A minibinder against a PASTA domain-containing protein from Pelotomaculum

The binder covered a surface of the target made of beta strands and their neighbouring loops, where small hydrophobic side chains lay among arginines and acidic residues.

Target sequence: MDGYPDVAGLPLSEAIEQCKALGFEVDIVITRPVRDVPGGKLRAVRFNIVSKNNGVLTVVVEDTRKGGG

Starting design, a helical binder of 93 residues: LSPRERRLRARVEVLRYEALHVLDHVKAGERMEIQIRLLLQDMLAVANGVYSDPKEAERYMNRVREIMKMPNPEEAVRKIIEILDEVLRKLDQ

Structure prediction before any mutation:
Amino acid sequence: MDGYPDVAGLPLSEAIEQCKALGFEVDIVITRPVRDVPGGKLRAVRFNIVSKNNGVLTVVVEDTRKGGG
Amino acid sequence: LSPRERRLRARVEVLRYEALHVLDHVKAGERMEIQIRLLLQDMLAVANGVYSDPKEAERYMNRVREIMKMPNPEEAVRKIIEILDEVLRKLDQ
């Protein structure tokens, strides 16, 4: 089972590329703060396989703790 | 940190970002049960990578399993964040 995408922590574009390289179509779910900060970086948290060829990539916004200024 | 430890730290770091965002939503009254469950599952998945001593890994996993039983989601997520902070401090040693 070494072909499972190991995308945690990657920038979103790299995570998508890795999932697609392993044959998966990717659906994106973004978890963001209630008060979203424009321009935050998107990073992958996990990829969950939903069907043979499809999975859900959970994504977070980096640097939200500093956006309170 | 070794390359493996850097990847592990990056994984724990994004879990902490997710937990902080989930806490915001829970405090705003939103239901986040699925996201909390996924956080806890991933916290269990990193145990053996973070703790080389099996007894320490088992103690960590038991703490995570106790959070799975908590009925109050805000308390659960706050505990998740506490544990993730501890893990990050350990990895930064």
């Amino acid at each position: 089972m070494d072909g499972y995408p190991d995308v945690a922590g990657l920038p979103l574009s790299e995570a998508i590329e890795q999932c697609k390289a392993l044959g998966f179509e990717v659906d994106i779910v973004i978890t963001r703060p209630v008060r979203d900060v424009p321009g935050g970086k998107l990073r992958a948290v996990r990829f969950n396989i939903v069907s043979k060829n499809n999975g859900v990539l959970t994504v977070v916004v980096e640097d939200t703790r500093k956006g309170g200024g | 940190l070794s390359p493996r430890e850097r990847r592990l730290r990056a994984r724990v770091e994004v879990l902490r970002y997710e937990a902080l965002h989930v806490l915001d939503h829970v405090k705003a009254g939103e239901r986040m049960e699925i996201q909390i469950r996924l956080l806890l599952q991933d916290m269990l998945a990193v145990a053996n990578g973070v703790y080389s001593d099996p007894k320490e890994a088992e103690r960590y996993m038991n703490r995570v399993r106790e959070i799975m039983k908590m009925p109050n989601p805000e308390e659960a997520v706050r505990k998740i964040i506490e544990i993730l902070d501890e893990v990050l401090r350990k990895l930064d040693q």

All structures and binding outcomes described here were computed by a model, and none was measured.

At the start, binder helix 1 supplied most of the interface. Its R7 and R11 met the target loop at D6 and A8, while its V14 and Y17 covered the area around target V60. Binder E13 and E18 formed salt bridges with target R43 and R46, respectively, and binder H21, D24 and H25 followed the target from T31 to V34. From helix 2, binder L38 and D42 also reached target R46. Each variant was made from the best design so far, called the parent, and compared with it.

1. A10E and H21W, both in helix 1, gave a large predicted loss. Binder H21 had rested against target T31, R32, P33 and V60 and hydrogen-bonded to the backbone of V61. Tryptophan kept that bond but lost R32 and V60, suggesting that its larger ring fitted less well. Binder position 10 only grazed target G9 and R43 as either alanine or glutamate, though a cost there could not be excluded.

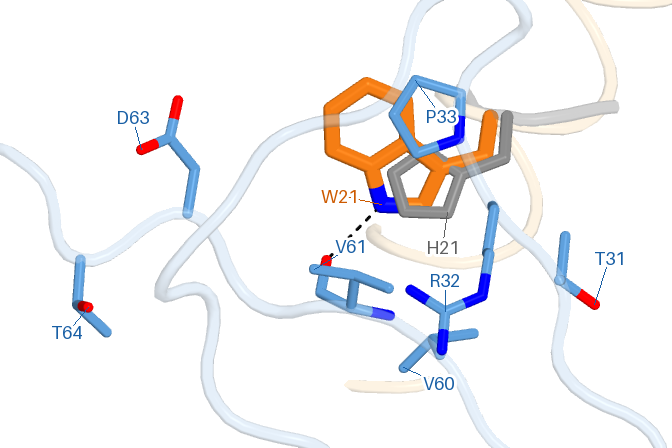
H21W is shown with the old side chain in gray, the new one in orange and target residues, including T31, R32, P33, V60 and V61, in blue. Here and below, any dashes link polar atoms that lie close in one sampled model; the text counts only contacts that most of the models share.

2. With R7Y and R11E in helix 1, the variant scored far below the parent. Binder R7 had formed a salt bridge with target D6, and binder R11 had lain against target A8. The model could not place this variant reliably. Removing both positive charges and adding a negative one near the target's aspartate was a plausible cause.

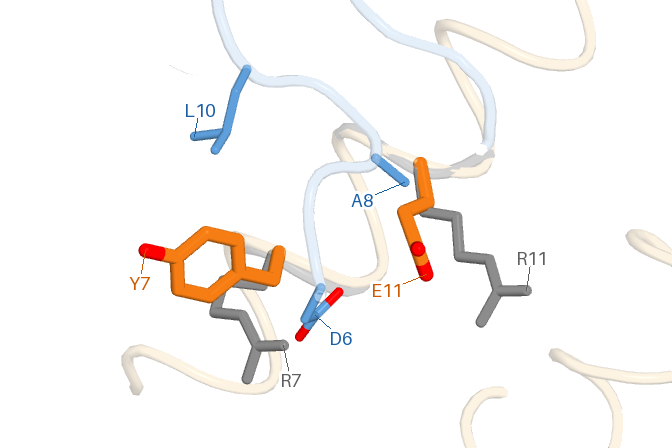
R7Y and R11E are overlaid on the parent's pose beside target D6, A8 and L10.

3. A28S, L38Q and V87A made the design more likely to bind, by the model, and this variant became the parent. In helix 2, binder Q38 lay against target R46 as leucine had, and its polar amide may have been a better neighbour for arginine. Binder position 28 in helix 1 still only brushed target V34, and position 87 in helix 4 made no lasting contact. Elsewhere, binder A10 settled against target G9 and binder Y17 against target D63. No single mutation could be credited.

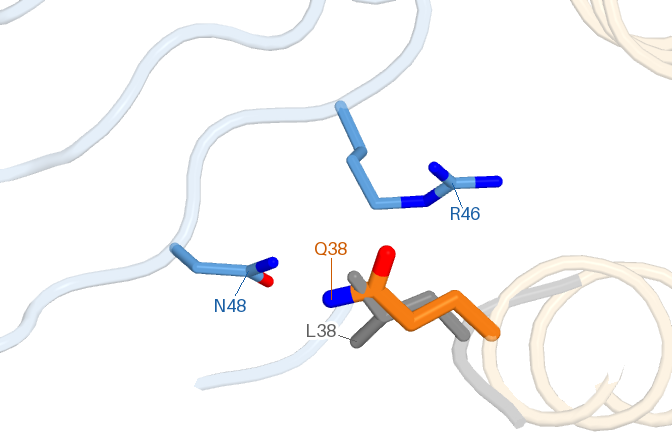
L38Q is shown with target R46 and N48.

4. L1P and K79R brought a predicted gain and were carried forward. Neither binder position, 1 in the terminal loop or 79 in helix 4, touched the target consistently before or after, so the contacts did not explain the result.

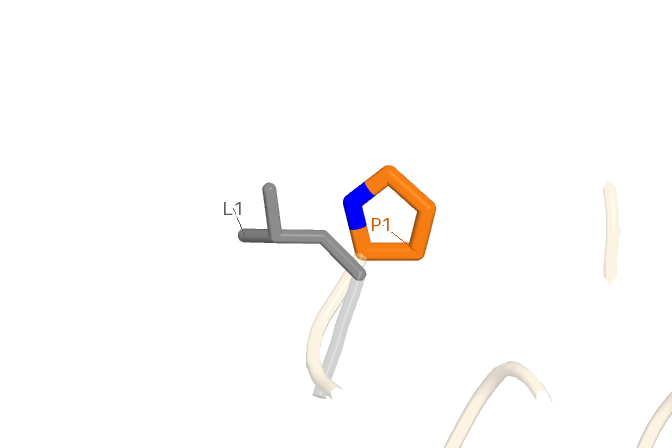
L1P is shown with no target residue near enough to draw.

5. V14I and Y17N, in helix 1, left the design much less likely to bind, by the model. Binder I14 kept valine's contacts with target R43, V45 and V60 but lost G9. Binder N17 stayed against target V60, lost E62 and gained a hydrogen bond to the V61 backbone. The pose shifted: binder R7 lost its hold on target L10 and the D6 backbone, and binder A10 left target G9. Extra bulk at position 14, the missing ring at 17, or both may have unseated the helix.

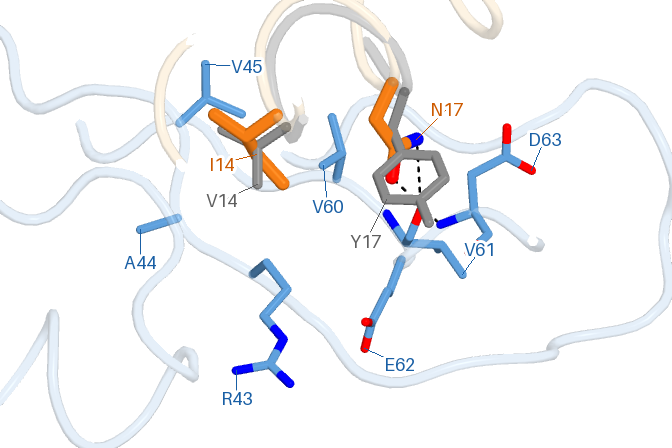
V14I and Y17N are shown with target R43, V45, V60, V61 and E62.

6. The variant carrying R11K and D42S scored above the parent and replaced it. In helix 1, binder K11 kept the contact with target A8 and added a salt bridge to D6. In helix 2, binder S42 exchanged aspartate's salt bridge with target R46 for a hydrogen bond, and binder Q38 gained a backbone hydrogen bond to the same arginine. Binder E18 lost its contact with target V60. The new polar contacts may have outweighed what was given up, but the two mutations were not tested separately.

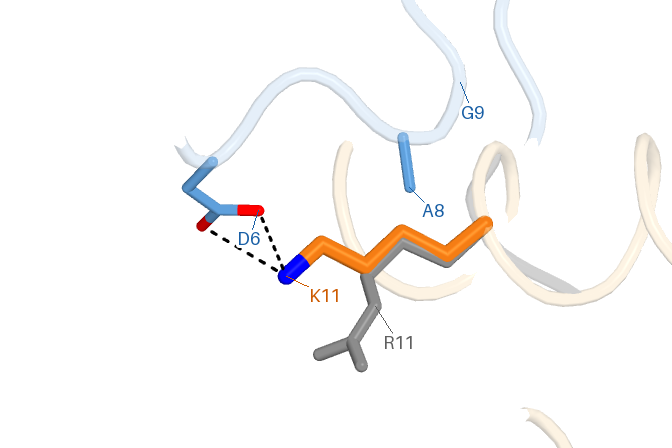
R11K is shown with target D6, A8 and G9.

7. A large predicted loss followed V14I in helix 1 and S42E in helix 2, and no dependable binding arrangement emerged. Binder V14 had nestled among target G9, R43, V45 and V60, and binder S42 had hydrogen-bonded to target R46. Isoleucine had also featured in variant 5, which suggested little spare room at position 14, although the longer glutamate could equally have disturbed the contacts around target R46.

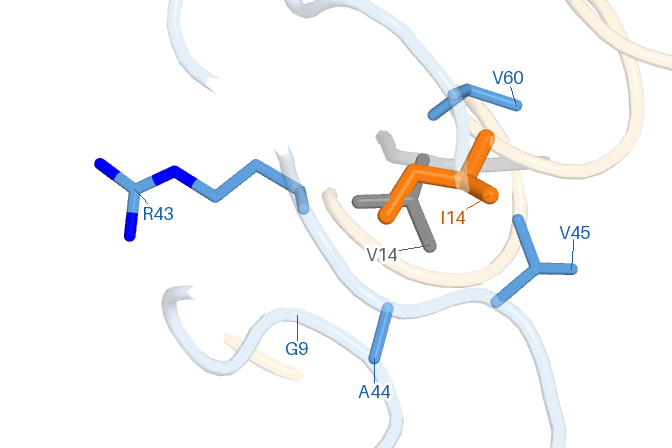
V14I is shown among target G9, R43, A44, V45 and V60.

8. K11R and E18D, both in helix 1, scored far below the parent. Binder K11 had paired with target D6, while binder E18 had lain against target V45 and paired with R46. The variant's placement was uncertain. Both mutations preserved charge, and arginine at position 11 had been tolerated in earlier parents, so suspicion fell mainly on aspartate being too short to do the glutamate's job.

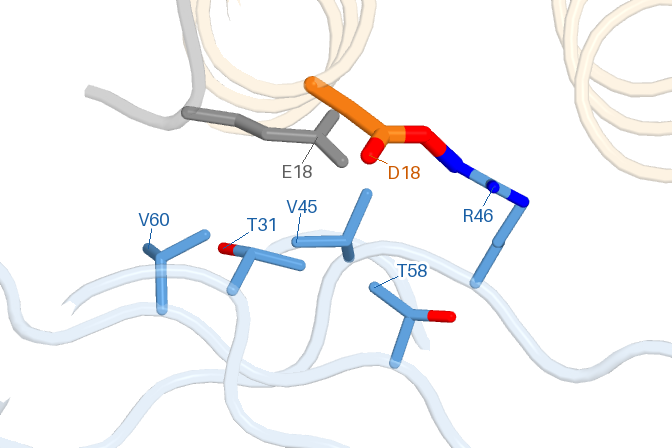
E18D is shown with target T31, V45, R46, T58 and V60.

9. Combining A10H, V14W and Y17K in helix 1 made binding much less likely, by the model, which did not settle on a position for the binder. Binder A10 and V14 had both sat against target G9, with V14 also reaching the strands, and binder Y17 had covered target V60, E62 and D63. Large rings in place of small side chains probably crowded this close approach, while lysine removed tyrosine's broad face.

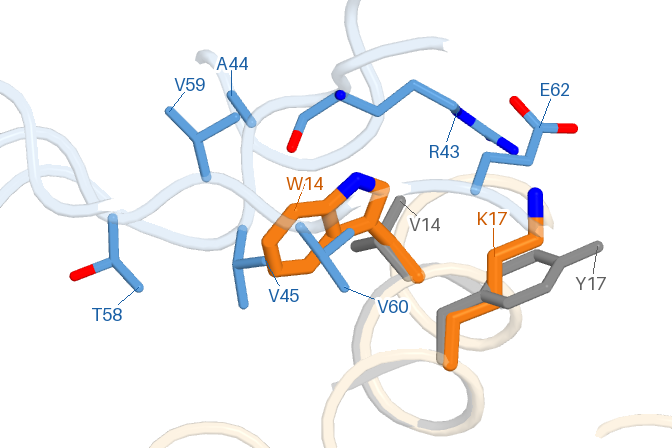
V14W and Y17K are overlaid on the parent's pose near target R43, V45, V60 and E62.

10. R7K and K11I in helix 1 produced a large predicted loss. Binder R7 had paired with target D6, hydrogen-bonded to the backbone at D6 and A8, and leaned on L10. Lysine kept only the salt bridge, consistent with its lack of arginine's broad, hydrogen-bonding guanidinium group. Binder I11 still touched target A8 but could not pair with D6. Binder A10 and Y17 also lost target G9 and D63, respectively, and binder Q38 lost its backbone hydrogen bond, although binder E18 regained target V60.

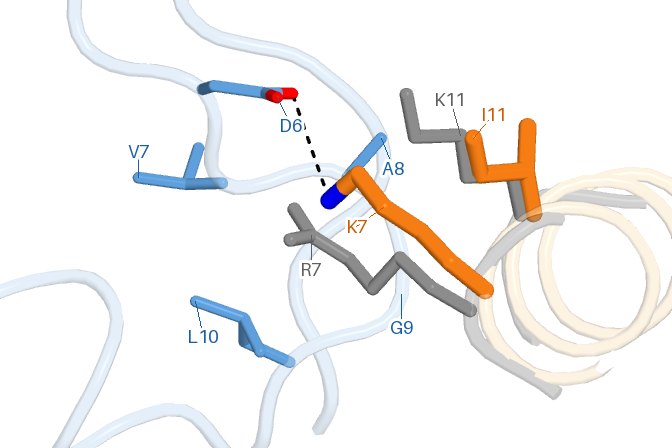
R7K and K11I are shown beside the target loop from D6 to L10.

11. The helix 1 mutations V14D, Y17F and H21I put the variant far below the parent, with no trustworthy model of its contacts. All three original binder residues had touched target V60. Aspartate would have brought a charge into a largely nonpolar contact, phenylalanine lacked tyrosine's hydroxyl, and isoleucine could not reproduce histidine's hydrogen bond to the target V61 backbone. Their separate costs were unknown.

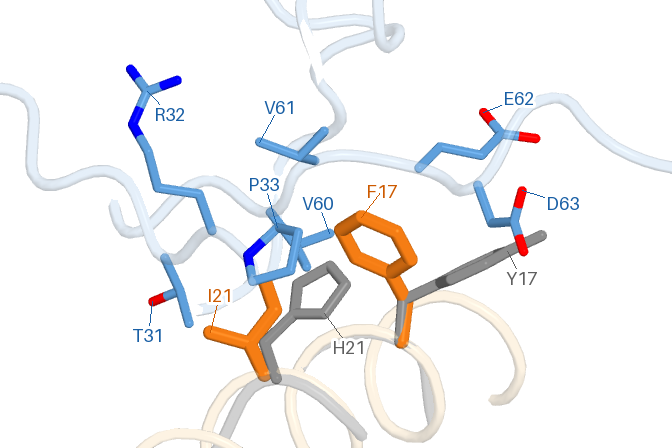
H21I and Y17F are overlaid on the parent's pose with target T31 to P33 and V60 to D63.

12. H21E and S28V, in helix 1, led to a large predicted loss. Binder E21 still touched target T31 and P33 but lost R32, V60 and the hydrogen bond to V61. Binder V28 gave up serine's glancing contact with target V34, and binder E18 regained target V60. Since position 28 had made so little contact, losing the histidine seemed the likelier cause.

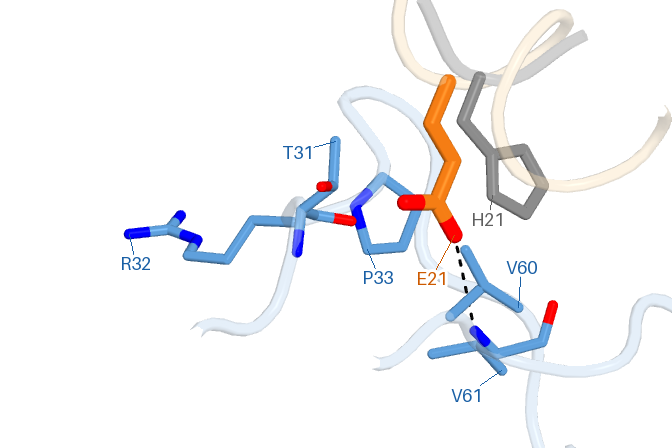
H21E is shown with target T31, R32, P33, V60 and V61.

13. With V14Y and S28E in helix 1, the design was far less likely to bind, by the model, and could not be positioned with confidence. Binder S28 had only skimmed target V34, whereas binder V14 had been surrounded by target G9, R43, V45 and V60. Tyrosine was probably too large for that space, in keeping with the isoleucine and tryptophan variants.

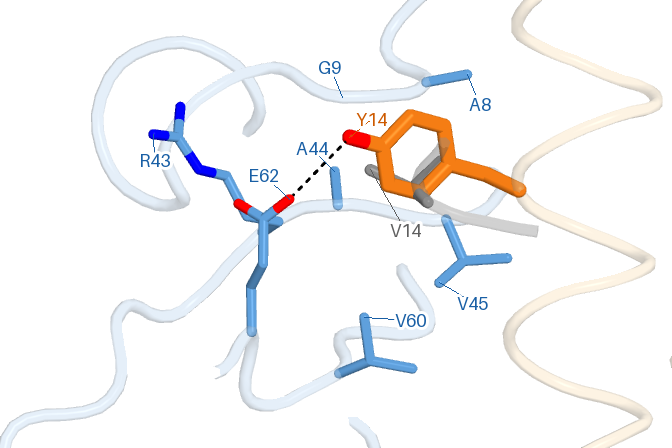
V14Y is shown among target G9, R43, V45 and V60.

14. R7F in helix 1 and L39P in helix 2 scored far below the parent. Binder F7 rested against target D6 but lost arginine's salt bridge, backbone hydrogen bonds and contact with target L10. Binder position 39 stayed at the fringe of target R46, though proline may have distorted its helix. As in variant 10, binder A10, Y17 and Q38 lost contacts while binder E18 regained target V60.

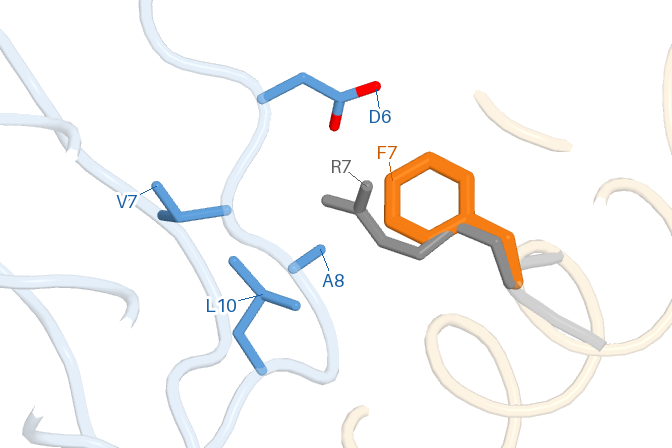
R7F is shown with target D6, V7, A8 and L10.

15. E13K and E18M in helix 1 brought a large predicted loss and left the binder's placement unresolved. The original glutamates had formed salt bridges with target R43 and R46, respectively. Lysine would have set a positive charge beside the first arginine, and methionine offered no charge to the second, so poorer charge matching was a reasonable explanation.

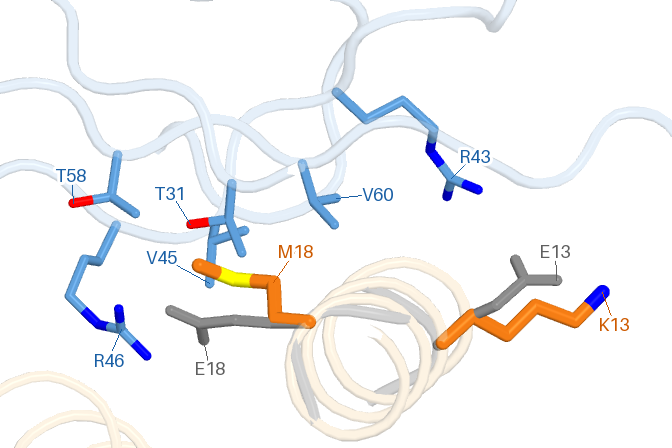
E18M and E13K are overlaid on the parent's pose near target R43, V45, R46 and V60.

16. The variant with Y17D in helix 1 and E66S in helix 3 scored below the parent. Binder D17 kept tyrosine's contacts with target V60, E62 and D63, adding a salt bridge to R43 and a hydrogen bond to the D63 backbone. Binder E18, L20 and H21 also gained contacts with target V60, D63 and the T31 backbone, respectively. Binder position 66 had no stable contact in either form. The added contacts did not account for the predicted loss.

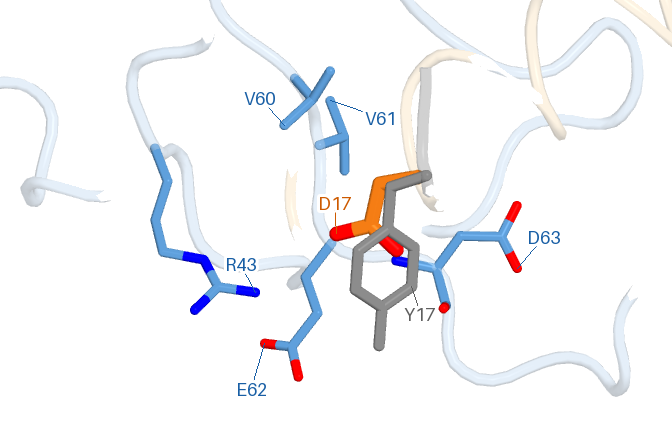
Y17D is shown with target R43 and V60 to D63.

17. D24E and H25E in helix 1, with Q38N in helix 2, made the design much less likely to bind, by the model. Binder E24 only grazed target V34, where aspartate had rested against it. Binder E25 lost histidine's contact with target V34 and its hydrogen bond to the R32 backbone, and nearby binder H21 lost target P33 and its bond to V61. Binder N38 preserved glutamine's contacts with target R46, which pointed to the helix 1 mutations as the likelier cause.

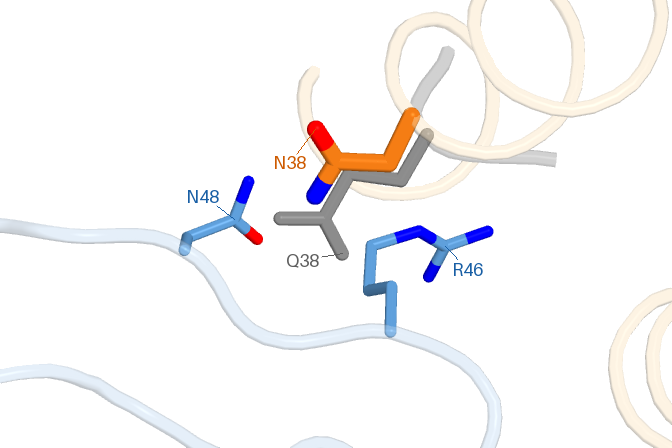
Q38N is shown with target R46 and N48.

The best design overall was variant 6, which carried L1P, R11K, A28S, L38Q, D42S, K79R and V87A. It scored far above the starting design, and its interface was predicted with confidence.

Final sequence: PSPRERRLRAKVEVLRYEALHVLDHVKSGERMEIQIRQLLQSMLAVANGVYSDPKEAERYMNRVREIMKMPNPEEAVRRIIEILDEALRKLDQ

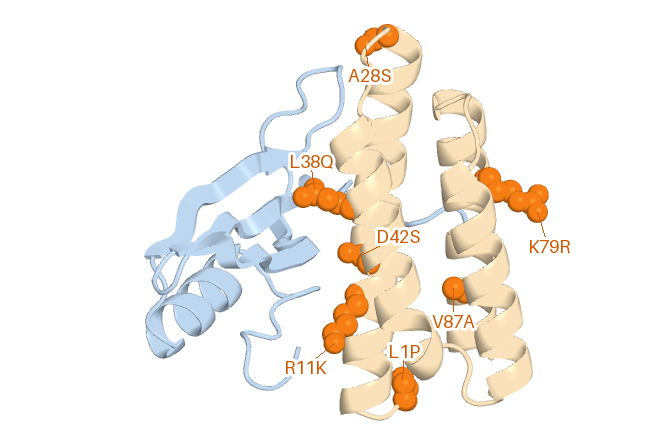
The final complex is shown with the target in pale blue, the binder in pale orange and the side chains that differ from the start as orange spheres.

The predictions favored a helix lying close against the target's strands, with a compact valine at binder position 14 over target V45 and V60, a small alanine at position 10 and tyrosine at 17. At one end, they favored binder R7 and K11, pairing with target D6, with the arginine also bonding to the loop backbone. At the other, they favored binder H21 and H25, hydrogen-bonding to the backbone of target V61 and R32, with binder D24 against target V34. Glutamates at binder positions 13 and 18 matched target R43 and R46, and neutral polar side chains at binder 38 and 42 completed the surroundings of R46.

The model disfavored variants that put bulk or charge at binder position 14, replaced R7, Y17 or either interface histidine, shortened or removed the pairing glutamates, or put proline into helix 2. Because every variant combined mutations, these preferences remained inferences about individual positions. Preserving charge or adding contacts did not ensure a predicted gain, and side-chain length and shape appeared to matter as well.